User: What is the target?

Expert: It is a DUF3253 domain-containing protein from Actinomycetes, possibly a single domain of it. The binding site spans arginine-rich helices, a strand and nearby loops.

User: The binder is a 73-residue minibinder, and these are the sequences.

Target: MPSGAAPEARWCSGACRRAKLTSLDRELESRLRERLATLSASVTLCPSEIARQVGSDGDGHGDWRELMEPTRRAARRLVAEGVAEITQRGAVVDPSTARGPIRIRPAR

Starting binder: QSLKNIFLNILRALGRAGASPREIERAIREMVRIAKRRGYSKFEINDMFAEIIEELEKAGDKKTIDVIYKVLQ

Predicted complex (target, then binder):
């Protein structure tokens, strides 16, 4: 068998990527939940606000774009929990079918 | 994020100049083309314009907002 130290990068890369995405997903969701808790019910935010906040903590300000899709997934999870709503033109929309720009607000 | 600010400033200038909805639509379609050429995904473009919409709401510019939704749907 291998010399006692499994190639940490190879074995870890799949599991580490899944764990990293899970940890990142939790961080984005936590930040979004925290931000929503401070908003009045009529105030909305853009997903990029959360992506930029989390990206700046990681030393790479230009990397926040990679966080946009995970942030949208986090928002959809919070919608499923009943914590958030996704809106367009001020109306709640179905996250699975919405097209175009979205906003996020606390659930009513 | 400098691209979002550039686009916002152009839309504000068009609004101040009394641009027609067609002129605004043409500008927004070109902005989308520019963003795509620079590697922005559809989600990133939608988010950029969501931020722009927030600013236009503060200014009461419902006509430009309507055109944004028309183009990006």
């Amino acid at each position: 068998m291998p010399s006692g130290a499994a190639p940490e990068a190879r074995w870890c890369s799949g599991a580490c990527r899944r764990a990293k995405l899970t940890s990142l997903d939790r961080e984005l969701e936590s930040r979004l939940r925290e931000r929503l808790a401070t908003l009045s019910a009529s105030v909305t935010l853009c997903p990029s606000e959360i992506a930029r906040q989390v990206g700046s903590d990681g030393d790479g300000h230009g990397d926040w774009r990679e966080l946009m899709e995970p942030t949208r997934r986090a928002a959809r999870r919070l919608v499923a929990e009943g914590v958030a709503e996704i809106t367009q033109r001020g109306a709640v929309v179905d996250p699975s079918t919405a097209r175009g720009p979205i906003r996020i607000r606390p659930a009513r | 994020q400098s691209l979002k600010n550039i686009f916002l400033n152009i839309l504000r200038a068009l609004g101040r100049a009394g641009a027609s909805p067609r002129e605004i639509e043409r500008a927004i379609r070109e902005m989308v083309r520019i963003a795509k050429r620079r590697g922005y995904s559809k989600f990133e473009i939608n988010d950029m314009f969501a931020e722009i919409i927030e600013e236009l709401e503060k200014a009461g510019d419902k006509k430009t907002i309507d055109v944004i939704y028309k183009v990006l749907q």

Expert: Every structure and outcome here is computed, and nothing is measured. Each mutant is compared with the parent, the best design so far.

User: The binder's Asp47, in helix 3, lies against the target's Pro47 and Met68 and forms a salt bridge with its Arg72. True or false: Asp47 to Trp weakens predicted binding.

Expert: True, it is predicted to weaken, and no reliable bound structure emerges. Losing the charge pair and adding bulk could both contribute.

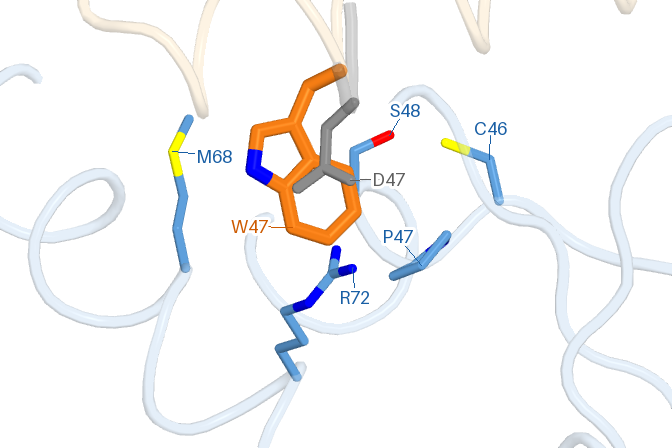
Asp47 to Trp near the target's Pro47, Met68 and Arg72, with the old side chain gray, the new one orange and target residues blue. Throughout, dashed lines are the polar contacts of just the one model drawn; the text counts only contacts that most of the models share.

User: Phe49, in helix 3, only grazes the target's Pro101. Does Phe49 to Leu retain, exceed or fall short of the parent's binding?

Expert: It falls short in the prediction, with no dependable placement on the target. So faint a contact hardly explains this; the ring may support the binder's own fold.

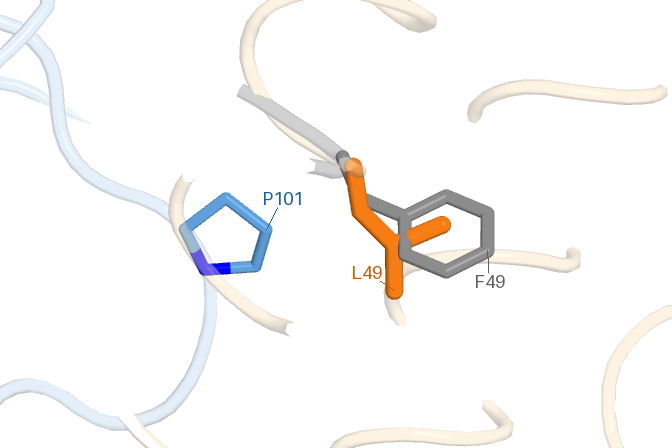
Phe49 to Leu beside the target's Pro101.

User: Asn46, in helix 3, rests on the target's Gly100 and Pro101. Does Asn46 to Asp make a stronger binder?

Expert: Yes, it is predicted to be stronger. Asp46 stays against Gly100, and the binder's Gln73 gains a hydrogen bond to the target's Gln88. A negative charge probably suits the surrounding arginines. This mutant becomes the parent.

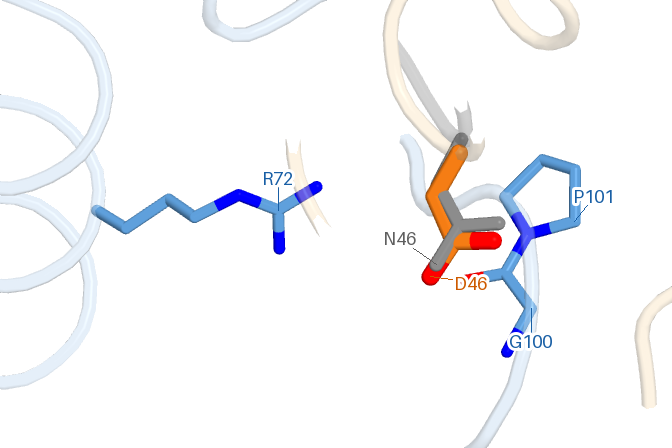
Asn46 to Asp near the target's Arg72, Gly100 and Pro101.

User: Phe43 leans on the target's Arg72, Asp46 on its Gly100, and the terminal Gln73 hydrogen-bonds to its Gln88. With Phe43 to Trp, Asp46 to Arg and Gln73 to Asn, does the binder hold on differently?

Expert: Yes, its predicted hold is far weaker, and the complex is uncertain. Arg46 may be repelled by the positive surface, but the edits' effects cannot be separated.

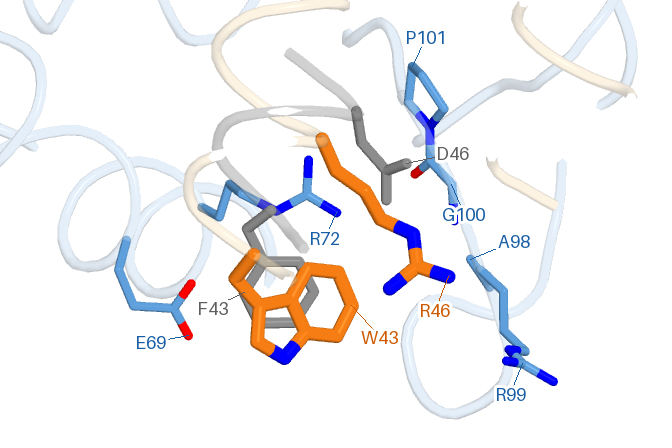
Asp46 to Arg and Phe43 to Trp near the target's Arg72, Gly100 and Pro101.

User: Tyr40, in a binder loop, sits against the target's Arg65. Would I regret ordering Tyr40 to Phe?

Expert: Not really; expected binding is about unchanged. Phe40 keeps the Arg65 contact, suggesting the hydroxyl adds little. The parent keeps Tyr40.

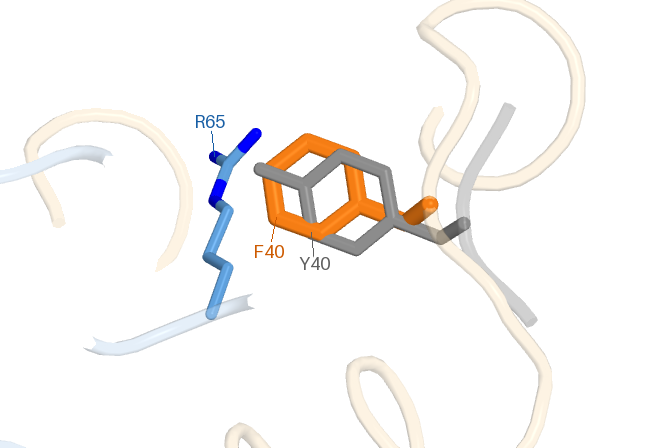
Tyr40 to Phe beside the target's Arg65.

User: Glu51, in helix 3, touches the target's Cys46, hydrogen-bonds to its Ser48 and pairs with its Arg52. Does Glu51 to Pro bind more tightly or more loosely?

Expert: More loosely, by prediction. Pro51 merely brushes Cys46. The binder's Tyr69 shifts its hydrogen bond from the target's Arg89 backbone to that of Pro101, and Gln73 releases the target's Gln88. Here proline seems to offer too little in exchange for glutamate's polar bonds.

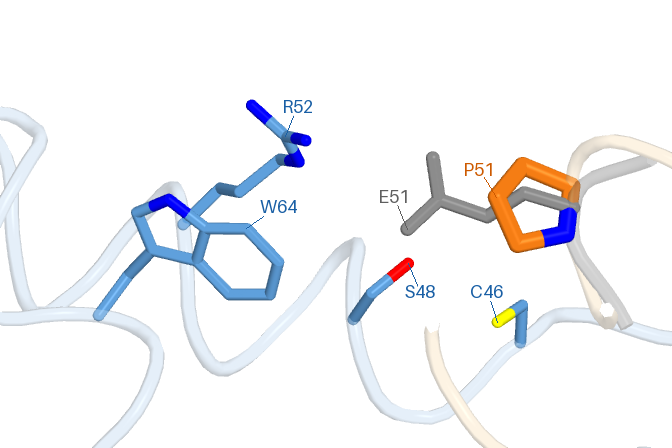
Glu51 to Pro near the target's Cys46, Ser48, Arg52 and Trp64.

User: Lys4, in helix 1, is near the target's like-charged Arg52, Glu51 has those same contacts, and Lys70, in helix 4, has no steady partner. True or false: Lys4 to Tyr, Glu51 to Pro and Lys70 to Asp together weaken binding.

Expert: False, predicted binding strengthens. Tyr4 hydrogen-bonds to the target's Arg52 and lies along its Arg65, Pro51 nestles against its Ser48 and Trp64, and Asp70 pairs with its Arg89. The binder's Asp46 also gains a hydrogen bond to the target's Gly100 backbone, though Glu44 loses a salt bridge to Arg65.

Since proline alone fares worse, the gain probably depends on replacing one or both lysines beside a positive surface. All three edits carry forward.

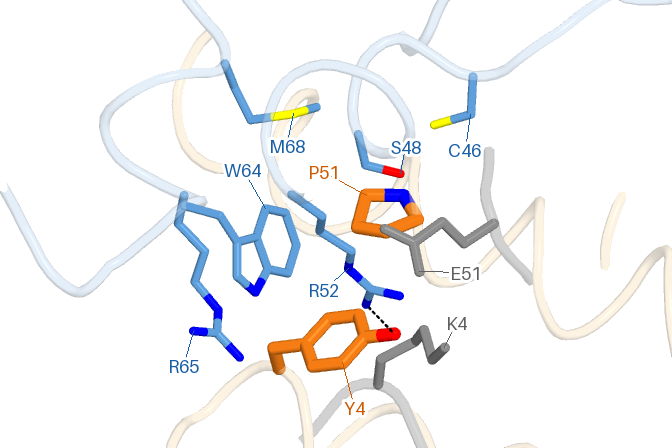
Glu51 to Pro and Lys4 to Tyr near the target's Ser48, Arg52, Trp64 and Arg65.

User: Tyr4 engages the target's Arg52 and Arg65, and Asp47 its Met68 and Arg72. Glu54, in helix 3, touches the target's Cys46 and pairs with Arg103, close to Glu49. Do Tyr4 to Trp, Asp47 to Phe and Glu54 to Asp retain, exceed or fall short of the parent's binding?

Expert: They fall far short in the model. Trp4 meets the target's Trp64 but loses both arginines. Phe47 contacts the target's Pro47, Met68, Thr71 and Arg72, while Asp54 keeps the Arg103 pairing. The added packing apparently cannot replace the lost polar bonds, though no single edit can be blamed.

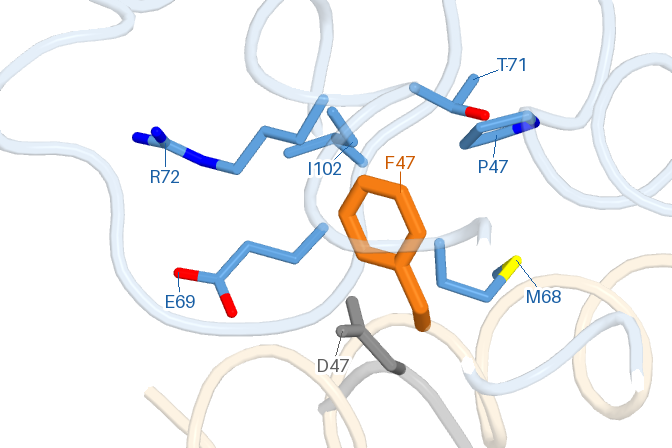
Asp47 to Phe among the target's Pro47, Met68, Thr71 and Arg72.

User: Tyr4 has those arginine contacts, Arg12 in helix 1 has no lasting partner, and Pro51 meets the target's Ser48 and Trp64. Do Tyr4 to Lys, Arg12 to Lys and Pro51 to Asp make a stronger binder?

Expert: No, a much weaker one is predicted. Lys4 puts positive charge near the target's Arg52, Lys12 stays unengaged, and Asp51 only skims the target. The binder's Asp46 and Asp66 also lose hydrogen bonds. Repulsion and poorer packing may both matter.

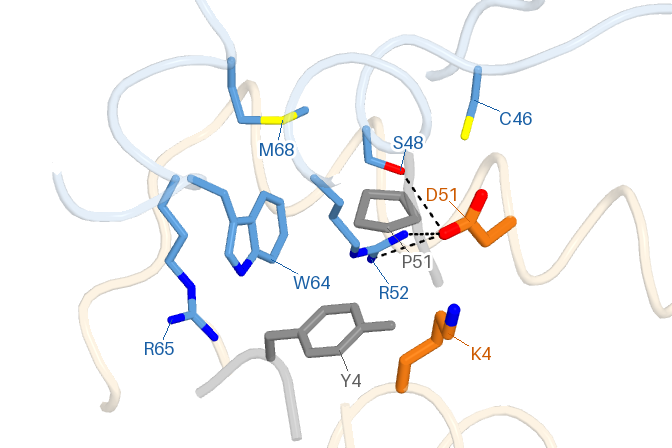
Pro51 to Asp and Tyr4 to Lys near the target's Ser48, Arg52, Trp64 and Arg65.

User: Ala50, in helix 3, lightly touches the target's Cys46, Met68 and Pro101. Does Ala50 to Met change the hold?

Expert: Yes, the modelled hold is much worse. Met50 presses on the target's Pro47, Met68, Pro101 and Ile102, while the binder's Glu54 leaves the target's Arg103 for Ser48 and Arg52. The longer side chain probably pushes the helix out of position.

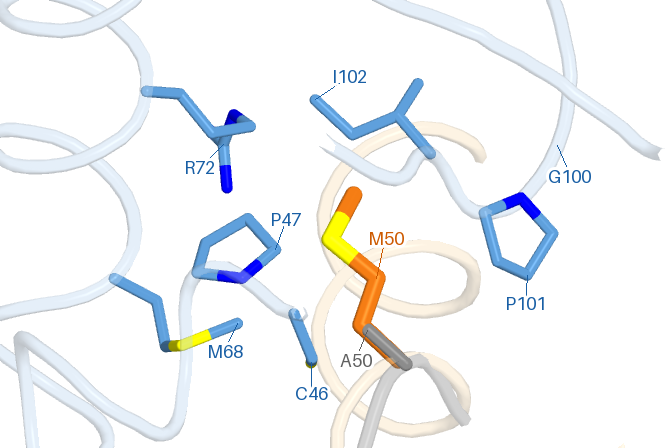
Ala50 to Met among the target's Pro47, Met68, Pro101 and Ile102.

User: Tyr4 bonds to the target's Arg52, Glu57 in helix 3 grazes its Arg103, and Tyr69 in helix 4 lies against its Gln88, Arg89 and Pro101. Would I regret ordering Tyr4 to Glu, Glu57 to Trp and Tyr69 to Met together?

Expert: Probably; predicted binding drops sharply, with no trustworthy bound arrangement. Losing the tyrosine rings is a plausible cause, but Trp57 could contribute too.

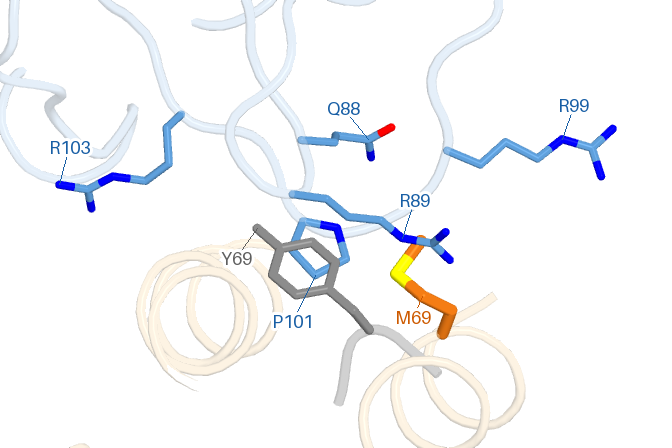
Tyr69 to Met near the target's Gln88, Arg89 and Pro101.

User: Leu72, in helix 4, rests on the target's Pro101. Is Leu72 to Ile tighter or looser?

Expert: Much looser, as modelled. Ile72 still meets Pro101, but the binder's Gln73 loses its bond to the target's Gln88. Branching nearer the backbone may disturb the helix end, though the contacts hardly explain so large a drop.

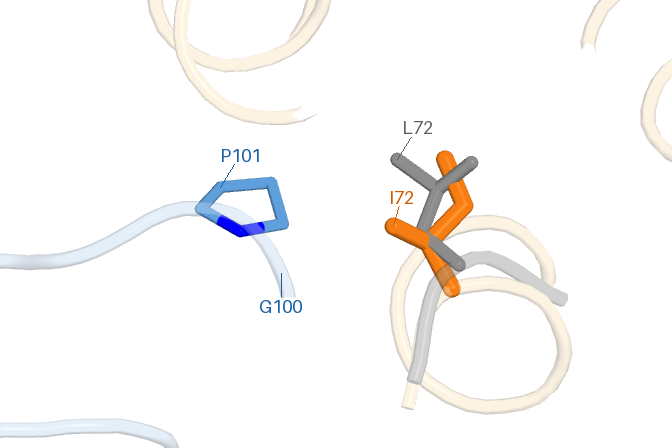
Leu72 to Ile beside the target's Gly100 and Pro101.

User: Glu57 makes only that faint contact with the target's Arg103. True or false: Glu57 to Ala weakens binding.

Expert: True, predicted binding is weaker. Ala57 has no steady contact with the target. Even a loosely placed glutamate may supply useful attraction to Arg103.

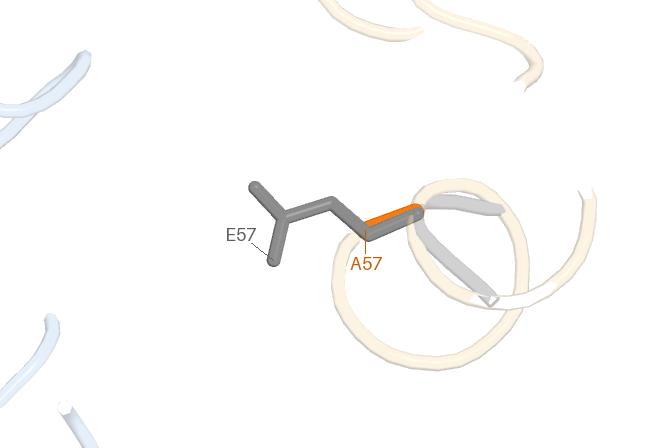
Glu57 to Ala, with the old binder laid onto the new pose and no target residue close enough to draw.

User: Asp46 lies on the target's Gly100 and Pro101 and hydrogen-bonds to the Gly100 backbone. Does Asp46 to Ser retain, exceed or fall short of the parent's binding?

Expert: It is predicted to fall far short. Ser46 touches both residues but loses the hydrogen bond. Since aspartate also beats asparagine, its charge likely matters along with its reach.

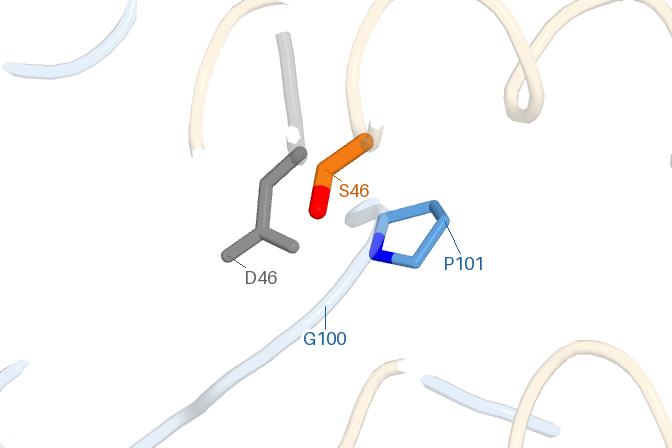
Asp46 to Ser beside the target's Gly100 and Pro101.

User: Asp47 pairs with the target's Arg72, Pro51 meets its Ser48 and Trp64, and the backbone of Asp66, in helix 4, hydrogen-bonds to its Arg89. Do Asp47 to Tyr, Pro51 to Met and Asp66 to Trp make a stronger binder?

Expert: No, it is predicted to be far weaker, without a convincing complex. Trading acids for bulky rings probably suits these arginines poorly, although each edit's share is unknown.

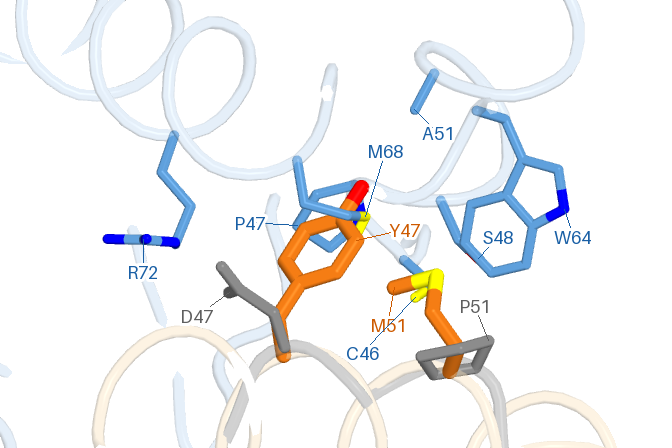
Asp47 to Tyr and Pro51 to Met, laid onto the parent's pose, near the target's Ser48, Trp64, Met68 and Arg72.

User: Glu54 touches the target's Cys46 and pairs with its Arg103, near the like-charged Glu49. Does Glu54 to Phe change the hold?

Expert: Yes, the predicted hold is far better. Phe54 lies against the target's Cys46 and Glu49. The binder's Tyr4 now also reaches the target's Trp64, and Gln73's backbone bonds to its Arg99. Better packing and relief from repulsion by Glu49 probably outweigh the lost salt bridge. This mutant becomes the parent.

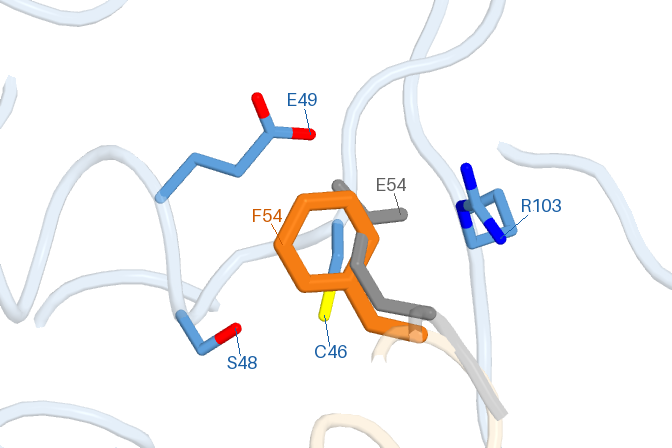
Glu54 to Phe near the target's Cys46, Glu49 and Arg103.

User: Leu72 still rests on the target's Pro101. Would I regret ordering Leu72 to Arg?

Expert: Probably; expected binding is much worse. The new arginine still touches Pro101, but the binder's Asp66 loses a salt bridge to the target's Arg89, and Gln73 its bond to Arg99. With isoleucine also faring badly, this spot seems to need leucine's shape as well as its nonpolar character.

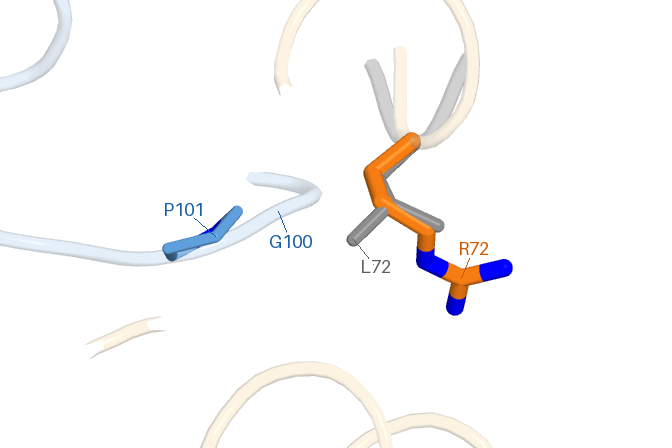
Leu72 to Arg beside the target's Gly100 and Pro101.

User: Tyr4 hydrogen-bonds to the target's Arg52 and lies against its Trp64 and Arg65. Is Tyr4 to Lys alone tighter or looser?

Expert: Far looser, by prediction. Lys4 loses those contacts and brings positive charge near Arg52. The binder's Pro51 also leaves the target's Trp64, and Phe54 leaves its Cys46. This edit isolates Tyr4's value, which likely comes from bonding and packing without repulsion.

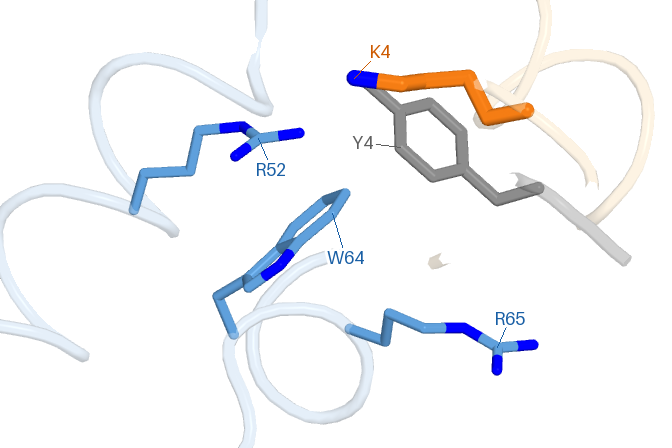
Tyr4 to Lys near the target's Arg52, Trp64 and Arg65.

User: Which design is best overall?

Expert: The one carrying Lys4 to Tyr, Asn46 to Asp, Glu51 to Pro, Glu54 to Phe and Lys70 to Asp. It is predicted to bind far better than the start, with a confidently modelled interface.

Final binder: QSLYNIFLNILRALGRAGASPREIERAIREMVRIAKRRGYSKFEIDDMFAPIIFELEKAGDKKTIDVIYDVLQ

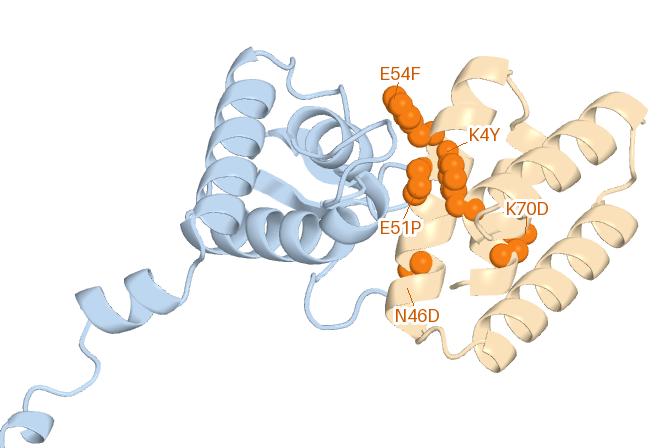
The whole final complex, with the target pale blue, the binder pale orange and side chains that differ from the start as orange spheres.

User: What does this target want from a binder?

Expert: The predictions favor acids facing its arginines and loop backbone: binder Asp46 at the target's Gly100, Asp47 at Arg72 and Glu57 at Arg103. Glu55 also pairs with the target's Arg52, and Asp66 and Asp70 with Arg89, though none is tested alone.

They favor rings in particular places: binder Tyr4 by the target's Arg52, Trp64 and Arg65, and Phe54 on Cys46 and Glu49. The binder's Ile53, Tyr69 and Leu72 cover the target's Pro101, while Gln73 bonds to nearby loops. Pro51 fits against the target's Ser48 and Trp64, but is favored only in combination.

They argue against lysine at binder position 4, aromatics at 47, bulk at 50, and replacing Phe49 or Leu72. Added contacts are not enough when they cost a well-placed polar bond or shift the helix.